# Redesigning a minibinder against a UspA domain protein

Our target is a UspA domain-containing protein from Rhodocyclales, a member of the universal stress protein family. The sequence may cover just one domain of it.

Target sequence: MCQATDNRGNHMLNSPATENLSSDTESHPLRLLIPVDATDATSHAIDYAIRRAQAGSAVKVSLLYVIEPVNSWEVLKFRTRQEIGEHFQQRSEIFLDEAAKALAAAGIASQRHCRQDETVHGILAFAEEHACDEIVVPETKSCSIFSCGLASKLAKESPGIPVVQIREDGRPLH

Our binder is a 77-residue minibinder, and this is where it begins.

Starting design: QDELEKFLIKDLGFKEREAEFLADFIMFLIDDSDVSDDELKKAIVYLLMKYFKVDDDVEKAKQKAAKIVQFLRENNQ

The predicted pose of the binder on its target:
């Protein structure tokens, strides 16, 4: 089971802390959803978050790893669904931690999450549930856990949350 | 373990993160298992298709899986 929504659960990064020194125009945090996988494509999305922060936005990142259930007998003959799920959850923590460290090095607050779901549904449900402002994914030429056409599928099914495709240099396609 | 990762990177072109994930999962599957090369190849094809999708991916996945199985057998001998 994959439920890393309350990782350590205390004194987070204090992102929702009360602001005692409010300015006349308070900057609202830009909430980015970055799906994480086992490829280098995640680093391109992280570069985008850094670019947005450097442009003056108060950026907050949700890192989401979606574990698709294994239903193939070719694999289930070796290990049970539970063993596989536990294995992927453990491995997801490694990839999520690495992404979180990269964001922290750039001064960007992040939270790590893991969900067991179909990839497109898992991303969209999370984005809606957490009021994410943008879903950041690599452009479709990447061969990764993100299937070819992920951005198109997300955009087609999104309930209005922008899907931003990211080139290898971290710049959006727009 | 480490040798499989290096093989995946050097000979099959996987990125470091991809090779880590794939090698770890393959080793997880075959630990204490006694299965035929054909069964193992099918499992690896499934993993590649599920987690490393490519446009004309079935034939590429089969080719990579065959090389992985060959590597595993050569390094168990």
């Amino acid at each position: 089971m994959c439920q890393a929504t309350d990782n350590r659960g205390n004194h987070m990064l204090n992102s929702p802390a009360t602001e005692n020194l409010s300015s006349d125009t308070e900057s609202h945090p830009l909430r980015l959803l970055i799906p994480v996988d086992a490829t280098d494509a995640t680093s391109h999305a992280i570069d985008y978050a850094i670019r947005r922060a450097q442009a003056g936005s108060a950026v907050k990142v949700s890192l989401l790893y979606v574990i698709e259930p294994v239903n193939s007998w070719e694999v289930l003959k070796f290990r049970t669904r539970q063993e596989i799920g536990e294995h992927f959850q453990q491995r997801s923590e490694i990839f999520l931690d690495e992404a979180a460290k990269a964001l922290a090095a750039a001064g960007i607050a992040s939270q790590r999450h893991c969900r067991q779901d179909e990839t497109v549904h898992g991303i969209l449900a999370f984005a809606e549930e957490h009021a994410c402002d943008e879903i950041v994914v690599p452009e479709t030429k990447s061969c990764s856990i993100f299937s070819c056409g992920l951005a198109s599928k997300l955009a087609k099914e999104s309930p209005g949350i922008p899907v931003v495709q990211i080139r290898e240099d971290g710049r959006p396609l727009h | 373990q480490d040798e499989l990762e290096k093989f995946l990177i050097k000979d099959l072109g996987f990125k470091e993160r991809e090779a880590e994930f794939l090698a770890d999962f393959i080793m997880f599957l075959i630990d204490d298992s006694d299965v035929s090369d054909d069964e193992l190849k099918k499992a690896i094809v499934y993993l590649l298709m599920k987690y490393f999708k490519v446009d004309d991916d079935v034939e590429k996945a089969k080719q990579k899986a065959a090389k992985i199985v060959q590597f595993l057998r050569e390094n168990n001998q």

All structures here are computed, and every effect on binding is a model's plausible estimate, not a laboratory measurement.

Now the site. On the target, a greasy strip runs through Val75, Phe78, Ile84 and Phe88, with charged and polar neighbours: Glu74, Lys77, Arg79, Glu83, His87 and Arg91. The binder meets it with its second and third helices and the loop between them. In the starting model, binder Phe28 covers Arg79, Glu83, Ile84 and His87, binder Leu29 sits on Phe78, and binder Glu39 pairs with Lys77. Each mutant below is compared with the template, the best design so far.

## Phe21Asn

The first mutant carries Phe21Asn, on the binder's second helix. Predicted binding is greatly improved, and this mutant becomes the template. The old phenylalanine packs against target Phe88; the new asparagine makes only light contact with target Ala38. Elsewhere, binder Leu29 gains a backbone hydrogen bond to Arg79, and binder Tyr51 reaches Val70. A polar side chain may suit this spot better, but these contacts don't account for so large a gain.

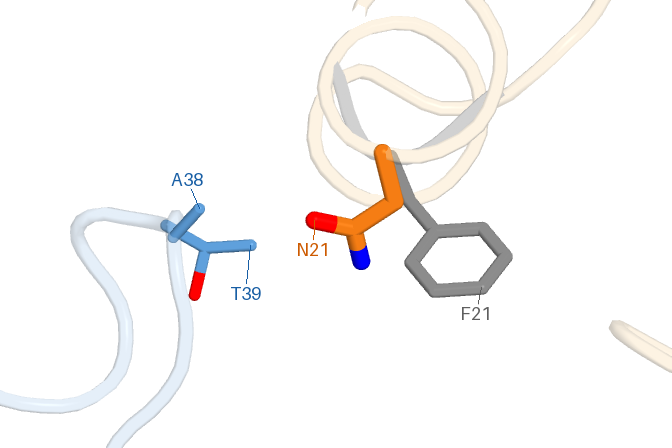
Phe21Asn near target Ala38 and Thr39, with the old side chain gray, the new one orange and the target's residues blue. Throughout, dashed lines are the polar contacts of just the one model drawn; only those that persist from model to model count as bonds in the text.

## Phe28Met/Tyr46Gln

Next come two mutations together, Phe28Met on helix 2 and Tyr46Gln on helix 3. The mutant ranks far lower in the predictions, so the template stays. Phe28 had been covering Arg79, Glu83, Ile84 and His87, while Tyr46 packed on Val70, Ser72 and Val75 and hydrogen-bonded to the backbone of Asn71. Now the model finds no binding arrangement it trusts. Losing two aromatic rings at once may be too much, but the pair can't tell us which loss matters.

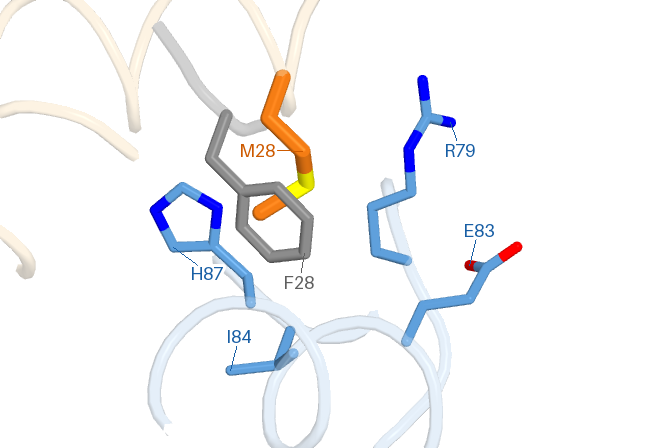
Phe28Met beside target Arg79, Glu83, Ile84 and His87.

## Glu39Tyr/Ala43Lys

Staying on helix 3, this mutant combines Glu39Tyr and Ala43Lys. It brings a large predicted loss, and the template is kept. In the template, Glu39 forms a salt bridge with target Lys77 and touches Phe78, where Ala43 also packs. The mutant has no reliably predicted pose. Tyrosine can't replace glutamate's negative charge opposite Lys77, and the new lysine puts a positive charge near a greasy ring; either could plausibly hurt.

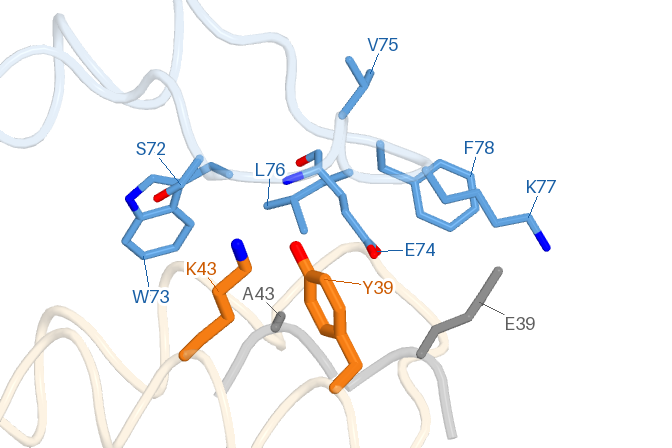
Glu39Tyr and Ala43Lys facing the target stretch from Ser72 to Phe78.

## Ser33Val/Tyr46Gln

Here Tyr46Gln returns, now with Ser33Val in the loop between the helices. Predicted binding is improved, and both mutations enter the template. Ser33 had only grazed Arg79, whereas Val33 packs on Phe78, a sensible match of greasy with greasy. Gln46 gives up the tyrosine's contacts with Val70 and Val75 but hydrogen-bonds to Ser72 and lies against Glu74. Binder Phe25 also shifts from Val75 towards Ile84 and His87. We can't divide the credit, though glutamine at 46 is evidently tolerable in this setting.

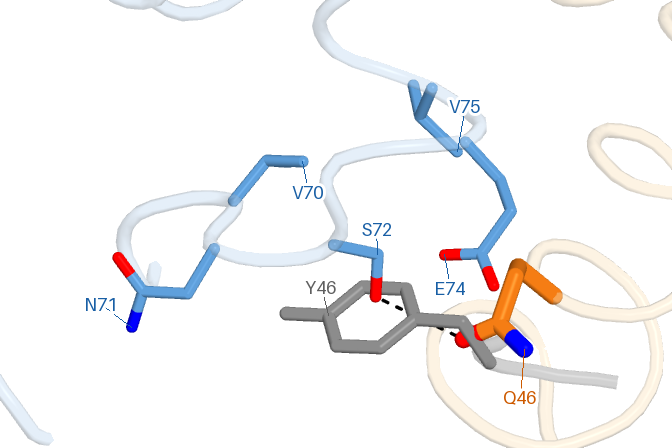
Tyr46Gln beside target Val70, Asn71, Ser72, Glu74 and Val75.

## Tyr51Leu/Asp56Lys

Further along the binder, we pair Tyr51Leu on helix 3 with Asp56Lys in a loop. The result is a predicted gain, and this mutant is the new template. Tyr51 loses its hydrogen bonds to Asn71 and Ser72 and its packing on Val70 and Ser72; Leu51 packs on Phe88 instead. Binder Phe25 and Leu47 both pick up Val75. Leucine's greasy character may favour that exchange, but position 56 has no steady target contact before or after, so its share remains unknown.

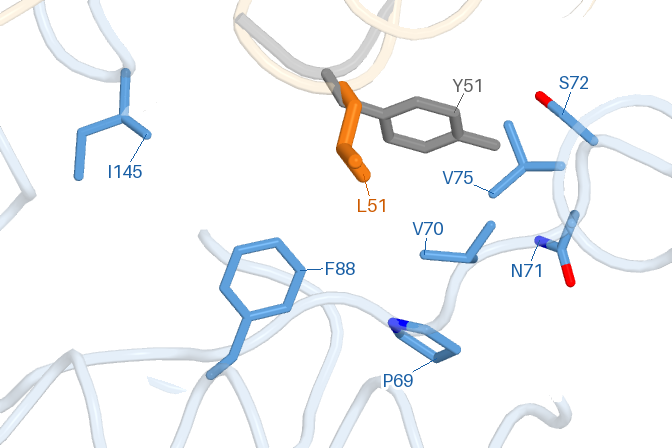
Tyr51Leu with target Pro69, Val70, Asn71, Ser72, Val75, Phe88 and Ile145.

## Leu29Tyr

Now a single mutation on helix 2, Leu29Tyr. Predicted binding is reduced, and the template stands. That may surprise you, because the tyrosine adds contacts: it touches Val75 and Arg79 as well as Phe78, and its side chain hydrogen-bonds to the backbone of Glu74 and Val75. But binder Leu40 and Ala43 both lose Phe78. The bulkier ring may be displacing its neighbours, so a longer contact list doesn't guarantee a better interface.

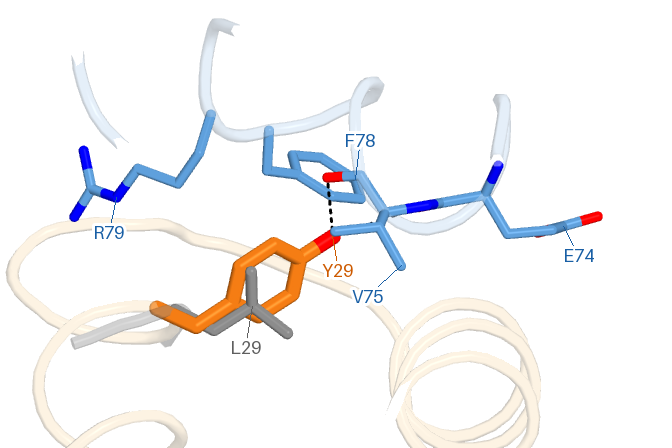
Leu29Tyr beside target Glu74, Val75, Phe78 and Arg79.

## Phe25Met/Glu39Arg

This mutant joins Phe25Met on helix 2 to Glu39Arg on helix 3. It ranks lower than the template, which we keep. Phe25 touches Val75, Ile84, His87 and Phe88; Met25 holds only Ile84 and Phe88. At position 39, a salt bridge with Lys77 gives way to arginine, placing two positive charges close together. That repulsion is a likely cost, but the loss of the aromatic ring may contribute too.

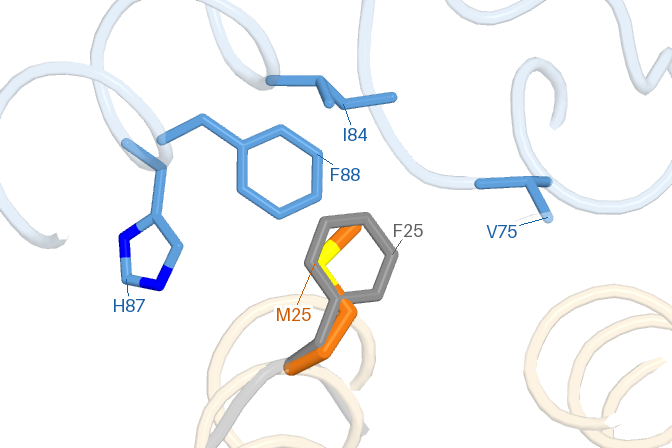
Phe25Met beside target Val75, Ile84, His87 and Phe88.

## Leu47Tyr

Back on helix 3, we try Leu47Tyr alone. There is a predicted loss, and the template is unchanged. Leu47 packs on target Val75, but Tyr47 finds no steady partner. The effects spread: binder Phe25 lets go of Ile84 and His87, and binder Leu51 lets go of Phe88. Tyrosine is larger and more polar than leucine, which may be why it fits poorly here.

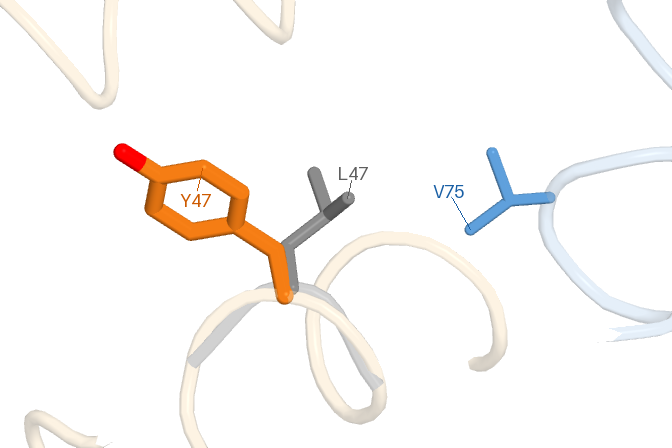
Leu47Tyr near target Val75.

## Phe28Met/Leu29Tyr

Two neighbours on helix 2 change together: Phe28Met and Leu29Tyr. Predicted binding is greatly reduced, and the template remains. Met28 keeps its backbone hydrogen bond to Arg79 but no longer packs on Glu83, Ile84 or His87. Tyr29 again gains Val75 and Arg79, while Leu40 and Ala43 again lose Phe78. Leu29Tyr alone is already unfavourable; the smaller reach of Met28 may deepen the loss.

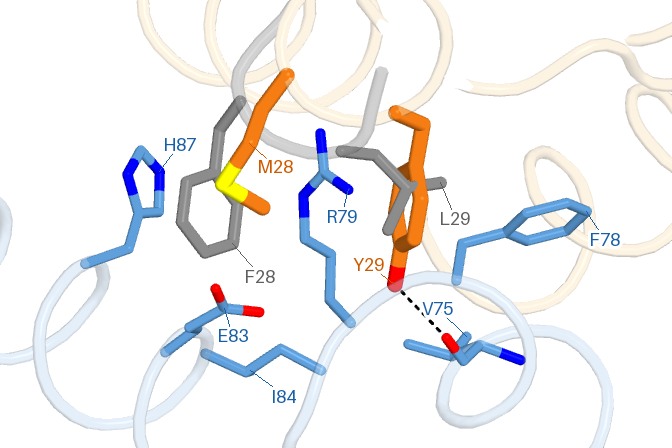
Phe28Met and Leu29Tyr with target Val75, Phe78, Arg79, Glu83, Ile84 and His87.

## Leu29Tyr/Asp31Glu

Leu29Tyr appears once more, this time with Asp31Glu in the loop. The mutant ranks far lower, and we carry the same template forward. Position 31 keeps its backbone hydrogen bond to Arg79. Tyr29 behaves much as before, and binder Leu40 and Ala43 lose Phe78 yet again. There is even a new salt bridge, from binder Lys53 to target Glu68. The tyrosine's bulk remains a suspect, but the contacts don't show why this pair does so badly.

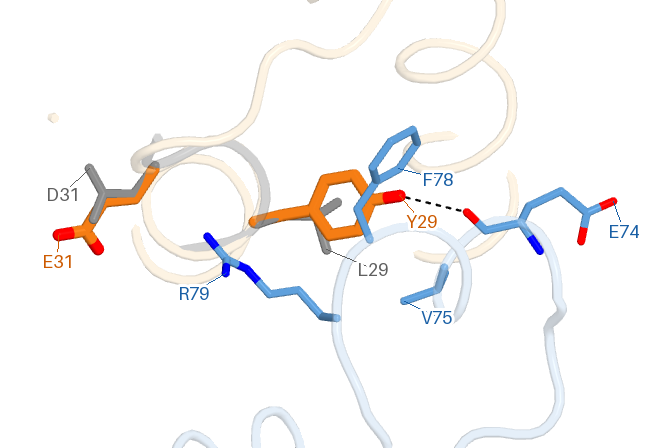
Leu29Tyr and Asp31Glu beside target Glu74, Val75, Phe78 and Arg79.

## Asp24Glu/Phe28Met

On helix 2, we now combine Asp24Glu with Phe28Met. Predicted binding is essentially unchanged, and the template stays in place. Glu24 still packs on Arg91 but loses the salt bridge to it and the hydrogen bond to His87. Binder Glu20, however, now forms a salt bridge with Arg91. Met28 keeps Arg79 and His87 while losing Glu83 and Ile84. The replacement charge pairing may offset some losses, so methionine at 28 need not be ruinous.

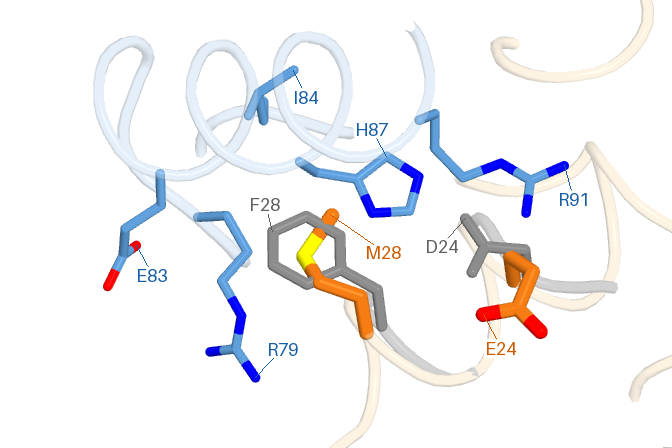
Phe28Met and Asp24Glu with target Arg79, Glu83, Ile84, His87 and Arg91.

## Phe28Tyr/Leu29Ser

The same stretch of helix now takes Phe28Tyr and Leu29Ser. We see a large predicted loss, and the template holds. No dependable pose emerges, so there are no new contacts to read. Serine is small and polar where leucine had packed on Phe78, and tyrosine adds a polar group to a ring that had covered Ile84. Either change could weaken the greasy packing, and this mutant doesn't separate them.

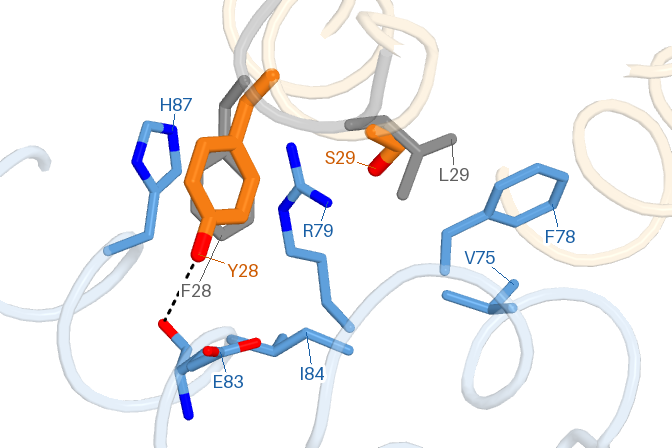
Phe28Tyr and Leu29Ser beside target Val75, Phe78, Arg79, Glu83, Ile84 and His87.

## Leu29Phe/Lys42Glu

Next, Leu29Phe on helix 2 meets Lys42Glu on helix 3. This mutant falls far below the template in predicted ranking, and the template is retained. Phe29 keeps Phe78 and adds Val75 and Arg79, but binder Phe25 loses Val75 and Ile84, and binder Leu47 loses Val75. Glu42 gains a salt bridge with Lys77 yet still lies against Glu74, another negative charge. Bulk at 29 and like charges at 42 are both possible causes.

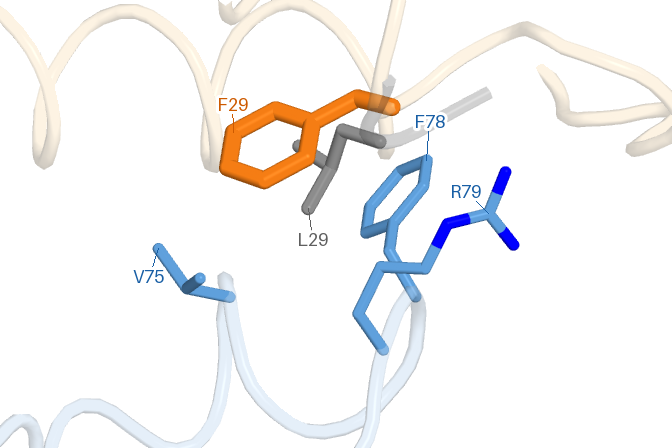
Leu29Phe beside target Val75, Phe78 and Arg79.

## Asp31Glu

We return to the loop for Asp31Glu by itself. Predicted binding is about the same, and the template is not replaced. The backbone hydrogen bond to Arg79 survives, and both side chains are negatively charged, so the lack of effect is unsurprising. On its own, then, this mutation doesn't explain the heavy loss seen when it accompanies Leu29Tyr.

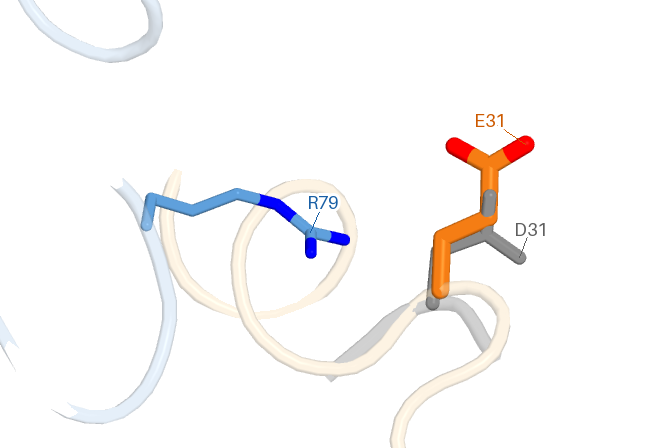
Asp31Glu beside target Arg79.

## Leu29Asp

The last mutant is Leu29Asp, alone on helix 2. Predicted binding is greatly reduced, and the template survives. Leu29 packs on Phe78; with aspartate there, the model offers no trustworthy pose. A negative charge is a poor substitute for a greasy side chain against an aromatic ring, which probably explains the drop.

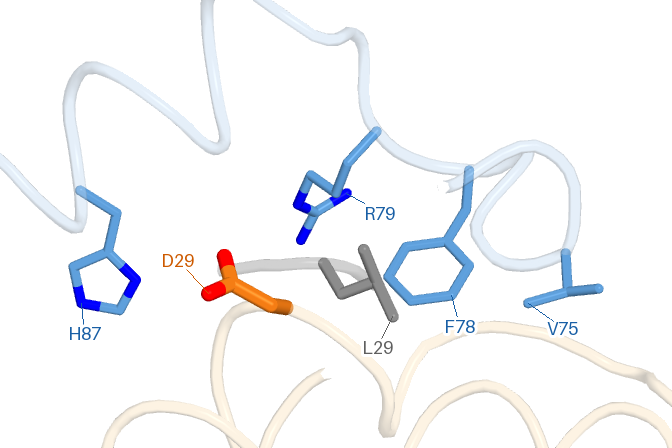
Leu29Asp near target Val75, Phe78, Arg79 and His87.

## The final design

The overall best is the Tyr51Leu/Asp56Lys mutant, which also carries Phe21Asn, Ser33Val and Tyr46Gln. It ranks far above the starting design, with a confidently predicted interface.

Final design: QDELEKFLIKDLGFKEREAENLADFIMFLIDDVDVSDDELKKAIVQLLMKLFKVDKDVEKAKQKAAKIVQFLRENNQ

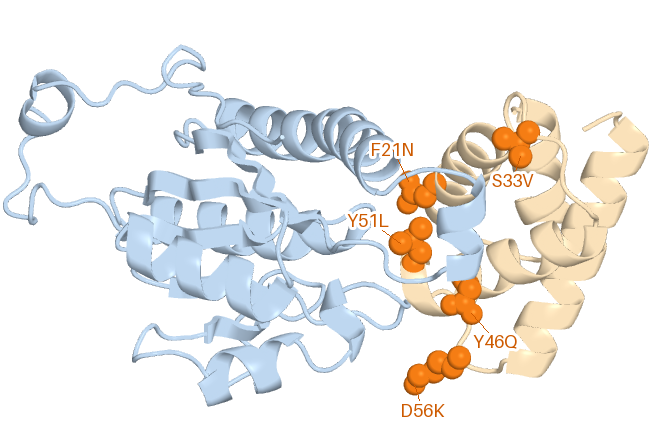
The whole final complex, target pale blue and binder pale orange, with side chains that differ from the start as orange spheres.

## What this target wants from a binder

The predictions favor a greasy core around target Phe78, edged with well-placed charge. Binder position 29 gives the clearest lesson: keep leucine. Tyrosine and aspartate each lose on their own, and the mutants with phenylalanine or serine there also fall, though with a second mutation present. Leucine also suits position 47, where tyrosine loses Val75.

Around that core, Val33 packs on Phe78 and Leu51 on Phe88, both in improved mutants, but each arrives with a partner. Phenylalanine at 25 and 28 offers broad contact. Methionine at 28 is tolerated alongside Asp24Glu but sits in two heavily losing pairs, so its cost depends on context.

For charge, glutamate at 39 suits Lys77; both mutants that remove it lose, though never in isolation. Asp24 pairs with Arg91, and glutamate there is tolerated in the one pair tested. At 31, aspartate and glutamate serve equally well, as the backbone makes the contact.

Polar side chains fit at the edges. In the final model, Asn21 hydrogen-bonds to Arg91 and to the backbone of Ala38, and Gln46 bonds to Ser72. What to avoid, then, is bulk or charge at 29, positive charge facing Lys77, and judging a mutation by how many contacts it adds.